Shaping a minibinder for mitochondrial elongation factor Ts

Our target is mitochondrial elongation factor Ts from a flowering plant of the Pentapetalae, and the sequence may cover just one domain. The site is an exposed strand edge, with the neighbouring sheet face and loops.

Here is the target: MGENVKLRRGFAMSMSKHGVMSTYLHTCPQPGLGRIAGILSLEVEDENVPLDVIQRVGAELAMHVVAAKPLVLTKELVSSDAVENEREILKSQAESSGRPQAAIEKMVEGRLRKYFEEVVLMEQKFIVNDTINVKTVLSELSKEVGSPVTIGNFLRVEVGEGLQRADAPEALAQAA

And here is the starting binder, 64 residues long: LDEDKLKLRMMADPPDEHGVRMWIGEFLDEHGRMQAAVFASAYSRREAEREAKEILLELVRANQ

Predicted structure:
């Protein structure tokens, strides 16, 4: 009998509407880092849409979720507390620059915009083609297939030797 | 979601330095479409299949 390893419980997602589900598993090469799993669903209203086109984009988006580490799906889902905390951090950093107050305010607002681009999935640059964001990927896919295609849900988890909690969009959505 | 109607397909990455693999359990409907997915770490396919089925059942109960 082999050694029993106490594993972090696995993570799951299921489809609730017509569409495709995609998974991506990344094994970190760095010492001390575990594995990172992503799950993402794309939903489409028209059942006649060819699934292979949507499935390819879904697979790329699952990989994107693992690599880009989004916290929430849309800007509206970022909690007001998280926004204010980030603003205070950015203001403190900008004030150490010695610049005039008006320039500090512009720096903070610009950096806050970049904060949204870092943590909001729909605002992130697409890792497969960094000239567009995820929102544009979905818009272009919707035009290509002739029906709205949306992200239904996504999940990113780090699985390894340590205990990890899945960061689910639903939890952050309710904080907003 | 009727988990009893789904076929389970297991895939895994190579084992890590301790022999543990990350497994992906794909639950497919009769048309081969993935209706659910489970990620679990395990030493063997059998262990991973058991974990995947248990986790899916927990997901289904949580969504009642």
């Amino acid at each position: 009998m082999g050694e029993n390893v106490k594993l972090r419980r696995g993570f799951a997602m299921s489809m609730s509407k017509h569409g495709v589900m995609s998974t991506y598993l990344h094994t970190c090469p760095q010492p001390g880092l575990g594995r990172i799993a992503g799950i993402l669903s794309l939903e489409v209203e028209d059942e006649n849409v060819p699934l292979d086109v949507i499935q390819r984009v879904g697979a790329e988006l699952a990989m994107h979720v693992v690599a880009a580490k989004p916290l929430v799906l849309t800007k509206e889902l970022v909690s007001s507390d998280a926004v204010e905390n980030e603003r205070e951090i950015l203001k403190s950093q900008a004030e150490s620059s010695g610049r005039p107050q008006a320039a500090i305010e512009k720096m903070v607002e610009g950096r806050l915009r970049k904060y949204f681009e870092e943590v909001v999935l729909m605002e992130q640059k697409f890792i497969v083609n960094d000239t567009i964001n995820v929102k544009t990927v979905l818009s272009e896919l919707s035009k290509e297939v002739g029906s709205p295609v949306t992200i239904g849900n996504f999940l990113r988890v780090e699985v390894g030797e340590g205990l990890q909690r899945a960061d689910a969009p639903e939890a952050l959505a309710q904080a907003a | 979601l009727d988990e009893d109607k789904l076929k389970l397909r297991m895939m895994a990455d190579p084992p890590d330095e301790h022999g543990v693999r990350m497994w992906i359990g794909e639950f497919l409907d009769e048309h081969g479409r993935m209706q659910a997915a489970v990620f679990a770490s395990a030493y063997s396919r059998r262990e991973a299949e058991r974990e995947a089925k248990e986790i899916l059942l927990e997901l289904v109960r949580a969504n009642q």

Every structure here is a prediction, and computation, not experiment, decides whether an edit strengthens binding, weakens it or leaves it alone.

At the start, the binder's third strand pairs with the target's edge, with backbone hydrogen bonds from binder Gln35, Ala37 and Phe39 to target Met15, Met13 and Phe11. Binder Met22 and Ile24 lie on the sheet around target Leu25, a binder loop holds target Arg35, and a helix runs alongside the paired strands. Each step makes one edit to the template, the best design so far.

We begin with A36Q, in the binder's pairing strand, where alanine rests against target Ser14. The result is inferior by the score. The model cannot place this binder with confidence, so there are no new contacts to interpret. Glutamine may simply be too long for the space.

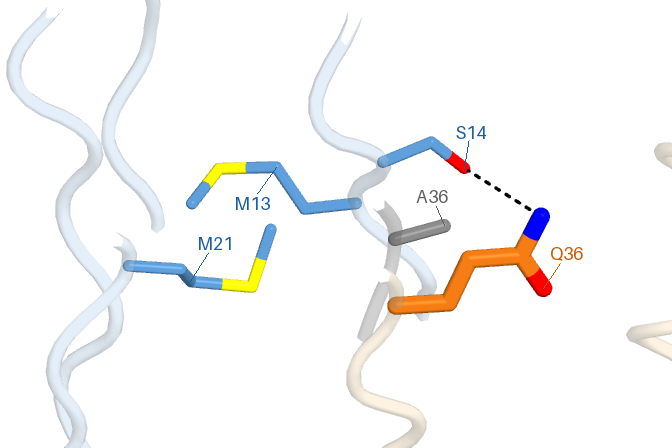
A36Q beside target Met13, Ser14 and Met21, with the old side chain in gray, the new one in orange and target residues in blue. Each close-up shows one of several predicted models, with close polar atoms joined by dashes; the text counts only contacts that most of the models share.

Next is L59E, in the binder's helix, where leucine lies against target Ala12, Met13 and Ser14. This design scores above the start and becomes the template. Glutamate keeps only the Ala12 contact, but elsewhere binder Glu26 gains a hydrogen bond to target Thr23, and binder Glu54 a salt bridge to target Arg9. The gain may come from those adjustments, or from a charge that suits this spot better than a hydrocarbon.

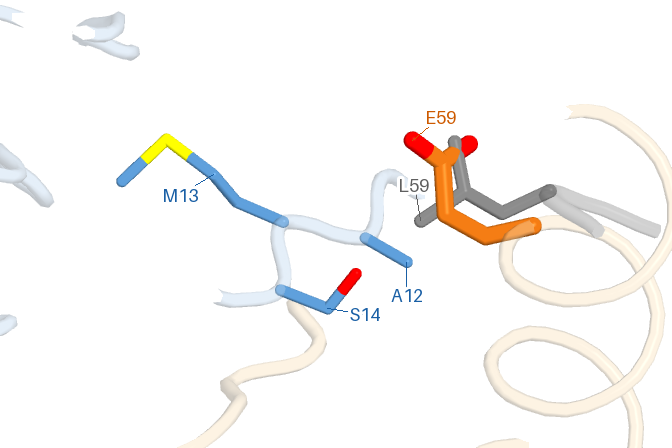
L59E with target Ala12, Met13 and Ser14.

E17K reverses a charge in the binder's loop, at a glutamate with no lasting target contact. It scores about level with the template, which stays. The lysine only grazes target Gly32, so the position is probably too peripheral for its charge to matter.

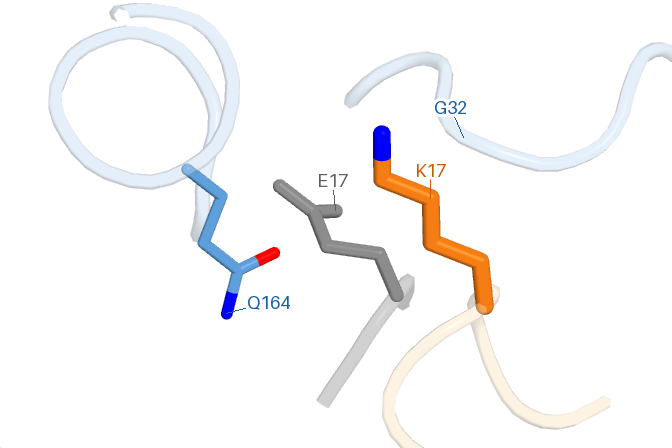
E17K with target Gly32 and Gln164.

With E59K we reverse the charge of the helix glutamate that touches target Ala12. By the model, this binder is less likely to bind, and Glu59 stays. Lysine touches Ala12 too, so the contacts do not explain the difference. Since glutamate has outscored both leucine and lysine, we might infer a preference for negative charge here.

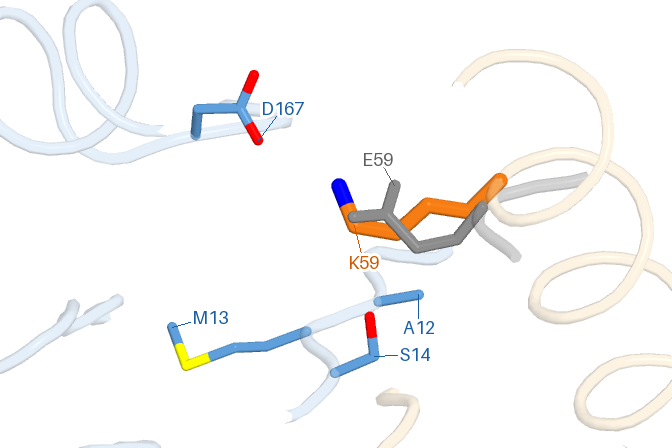
E59K with target Ala12, Met13, Ser14 and Asp167.

A36V puts a branched side chain in place of the binder alanine against target Ser14. The edit is computed to be unfavorable and is dropped. Valine still touches Ser14, and binder Glu59 now hydrogen bonds to that serine, but binder Val38 loses target Ala12 and binder Phe39 loses target Gly38. The extra bulk seems to disturb the fit farther along the strand.

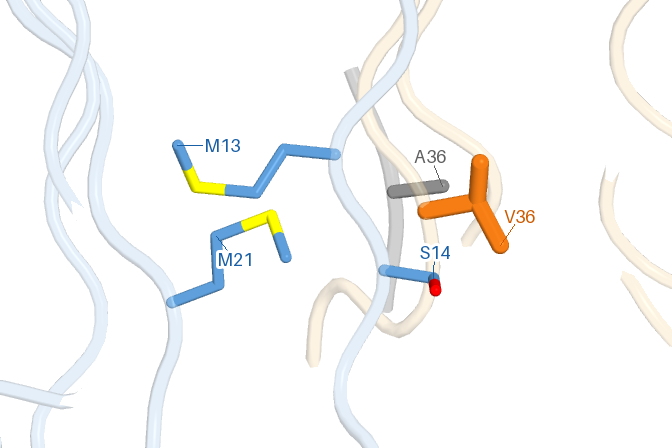
A36V with target Met13, Ser14 and Met21.

Now consider M34F, in the loop just before the binder's pairing strand, where methionine lies across target Met21 and Thr23. It scores far below the template and is set aside. No reliable pose emerges. One possibility is that a rigid ring cannot follow a surface to which flexible methionine adapts.

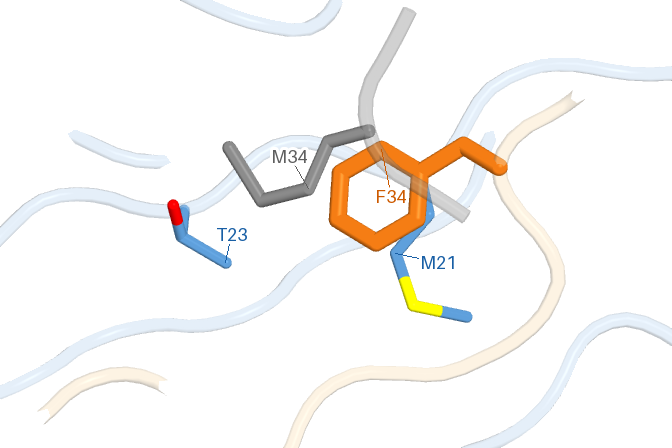
M34F with target Met21 and Thr23.

A36Q comes up again, this time in the template carrying Glu59, where the alanine still touches target Ser14. Here it is far inferior by the score, and Ala36 stays. Glutamine does reach Ser14 and hydrogen bonds to it, while binder Phe39 loses target Gly38, as it did with valine. Both larger residues have fared worse, which suggests that smallness is worth more here than an added hydrogen bond.

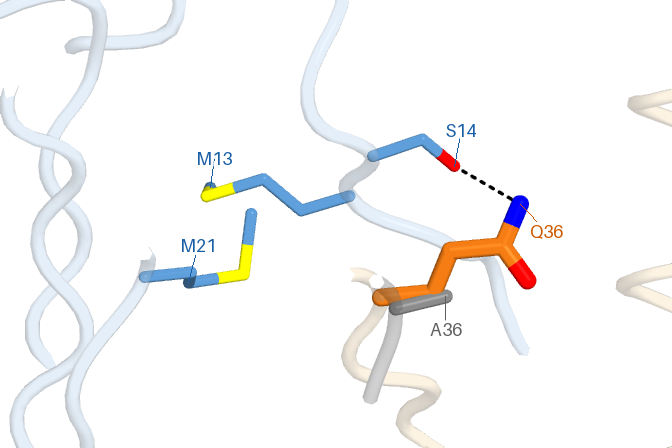
A36Q in the Glu59 template, with target Met13, Ser14 and Met21.

E26K, in the binder's second strand, replaces the glutamate that hydrogen bonds to target Thr23. The score is essentially unchanged, and we keep the template. Lysine merely brushes Thr23. That hydrogen bond therefore looks dispensable, and an unlikely explanation for the earlier gain from L59E.

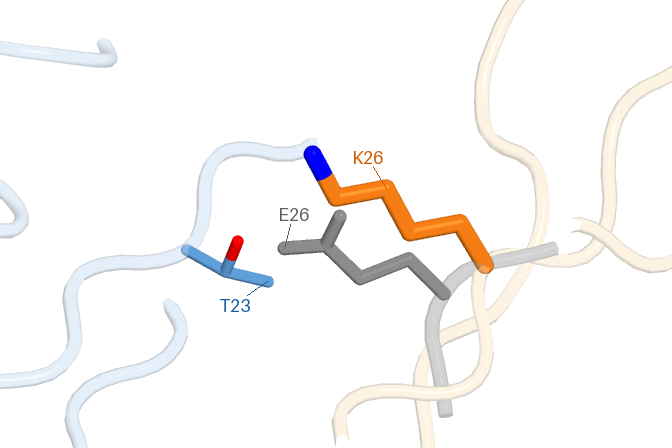
E26K with target Thr23.

A40L enlarges a residue in the binder's pairing strand that makes only glancing contact with target Arg9 and Gly10. The model finds this design much more likely to bind, and it becomes the template. Leucine is just as lightly engaged with those two residues, and the one addition is binder Gln35 settling against target Met15. The contacts hardly account for so large a gain. Leucine might steady the binder's own fold, but that is a guess.

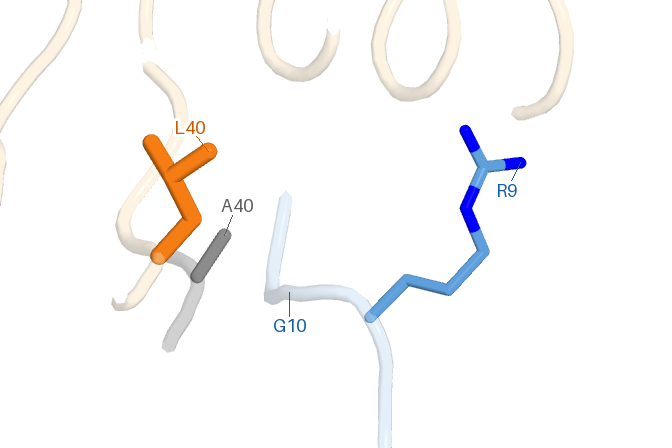
A40L with target Arg9 and Gly10.

Next door, F39Y adds a hydroxyl to the binder phenylalanine, which in this template touches target Ala37 and pairs through its backbone with target Phe11. The design scores below the template and is not kept. Tyrosine retains both interactions and also reaches target Val157 and Leu163. However, binder Pro14 and Val20 lose their backbone hydrogen bonds to target Arg35, and binder Asp13 loses target Thr27. Fitting in the longer side chain may come at the loop's expense.

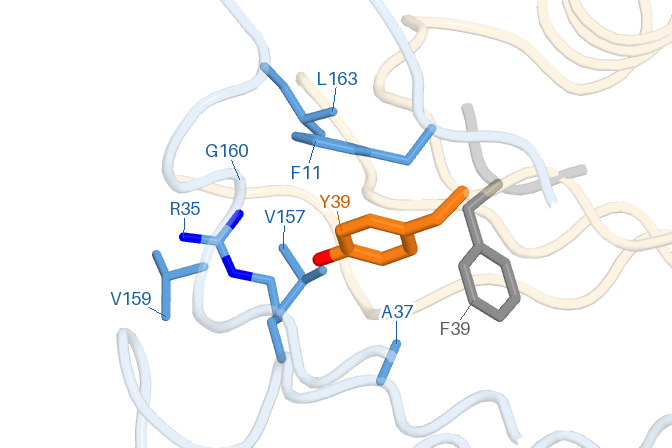
F39Y with target Phe11, Arg35, Ala37, Val157 and Leu163.

F39T replaces that same phenylalanine, lying on target Ala37, with a small branched residue. This is computed to be favorable, and Thr39 joins Glu59 and Leu40 in the template. Threonine keeps the backbone pairing and touches target Phe11, Ala37 and Val157. Binder Met22 gains target Ile36 and Ala37, and binder Pro14 gains target Thr27, although binder Gln35 gives up its packing against target Met15. Threonine is well suited to strands, and the tyrosine result supports the inference that less bulk here lets the neighbours sit closer.

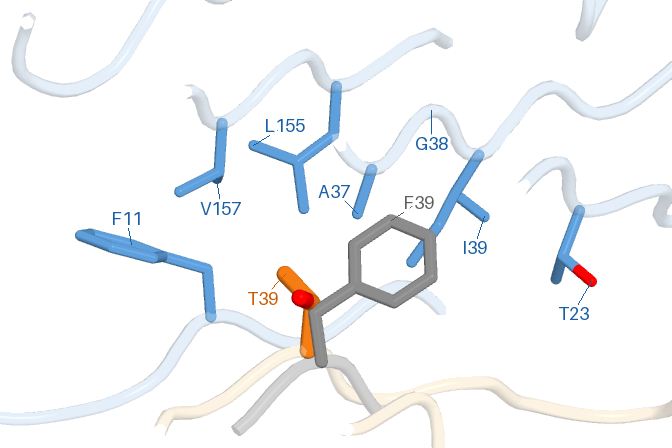
F39T with target Phe11, Ala37 and Val157.

We move along the strand to A37F. This binder alanine pairs with the backbone of target Met13 and points its methyl at target Ile39. The edit scores far below the template and is discarded. Phenylalanine keeps both interactions, but the binder shifts position. Binder Asn63 picks up target Ser14 and Ser16, while binder Asp16 loses its salt bridge to target Arg35 and binder Pro14 loses target Thr27. The ring probably acts as a wedge.

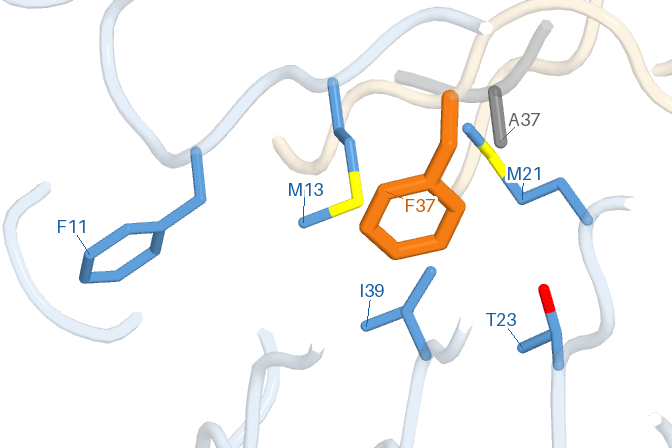
A37F, with the old binder overlaid on the new pose, among target Phe11, Met13, Met21, Thr23 and Ile39.

Q35L changes the binder glutamine whose backbone pairs with target Met15. The effect is computed to be neutral, so the template stands. Leucine makes the same backbone bond, with a few contacts rearranged elsewhere. This position apparently contributes through its main chain, which either residue can supply.

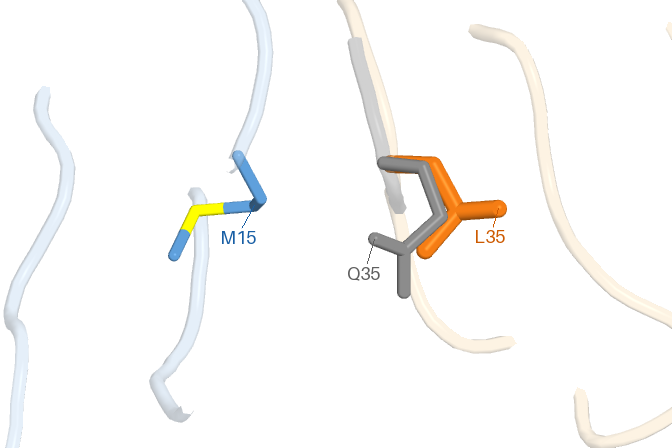
Q35L with target Met15.

D16E lengthens by one carbon the binder loop aspartate that lies against target Arg35 and forms a salt bridge with it. This binder is less likely to bind, by the model, and Asp16 stays. Glutamate finds no stable partner on the target, and new contacts from binder Met22 and Thr39 do not make up the difference. The charge is the same, so the salt bridge presumably depends on aspartate's shorter reach.

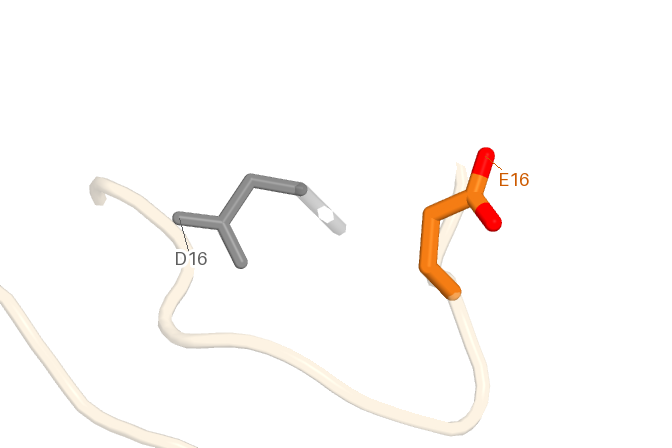
D16E, with the old binder overlaid on the new pose and no target residue near enough to draw.

A37V adds two methyl groups to the binder alanine that faces target Ile39 and pairs with target Met13. It is computed to be strongly unfavorable, and we keep alanine. Valine holds those interactions and adds target Met21, yet binder Asp16 again loses target Arg35, and binder Pro14 again loses target Thr27. The same losses with two different residues suggest that even modest bulk here loosens the loop.

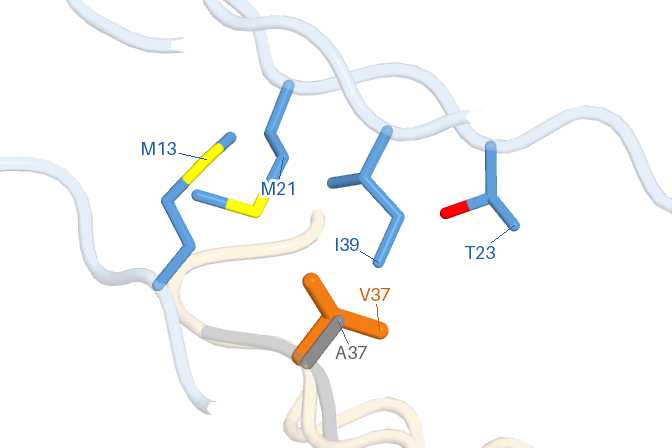
A37V with target Met13, Met21, Thr23 and Ile39.

M34Q puts a polar residue of similar length in place of the binder methionine on target Met21 and Thr23. The design is inferior by the score, and Met34 stays. Glutamine still touches Met21 and hydrogen bonds to Thr23 and the backbone of target Ser22, but binder Met22 loses target Val157, and binder Ile55 loses target Gly10 and Phe11. The new bonds may not repay the cost of taking an amide out of water. Together with the phenylalanine result, this points to a need for a side chain both nonpolar and flexible.

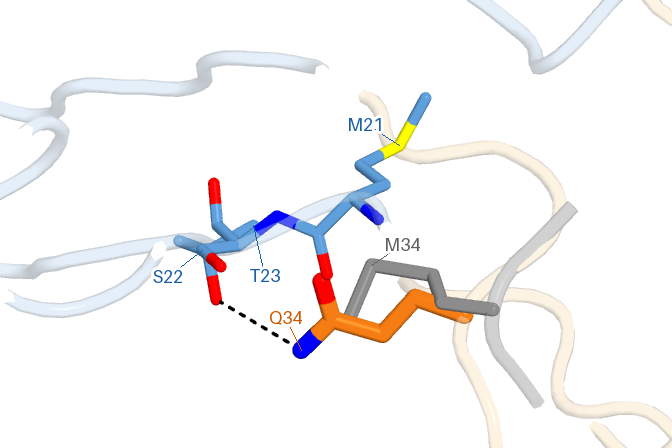
M34Q with target Met21, Ser22 and Thr23.

The best design overall carries L59E, A40L and F39T. It scores far above the start, and its interface is predicted with confidence.

Its sequence is: LDEDKLKLRMMADPPDEHGVRMWIGEFLDEHGRMQAAVTLSAYSRREAEREAKEILLEEVRANQ

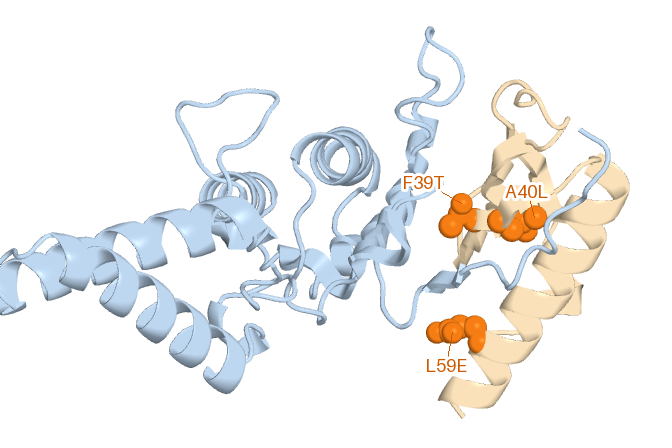
The final complex, with the target in pale blue, the binder in pale orange and the side chains that differ from the start as orange spheres.

So what does this target want? The predictions favor a binder strand paired closely with target Phe11, Met13 and Met15. Along it, they favor alanine at binder positions 36 and 37, compact threonine over an aromatic ring at 39, and leucine at 40, for reasons the contacts leave open. On the target's sheet, they favor flexible, nonpolar Met34 against target Met21 and Thr23, while binder Met22 and Ile24, never varied, cover the area around target Leu25. In the binder's loop, short, acidic Asp16 is preferred for holding target Arg35, alongside Asp13 and the backbones of Pro14 and Val20. In the helix, glutamate is preferred at 59, and binder positions 17, 26 and 35 tolerate the edits tried.

The predictions argue against added bulk at 36 or 37, a ring or an amide at 34, lysine at 59, and edits that gain a local contact while loosening the loop's hold on target Arg35.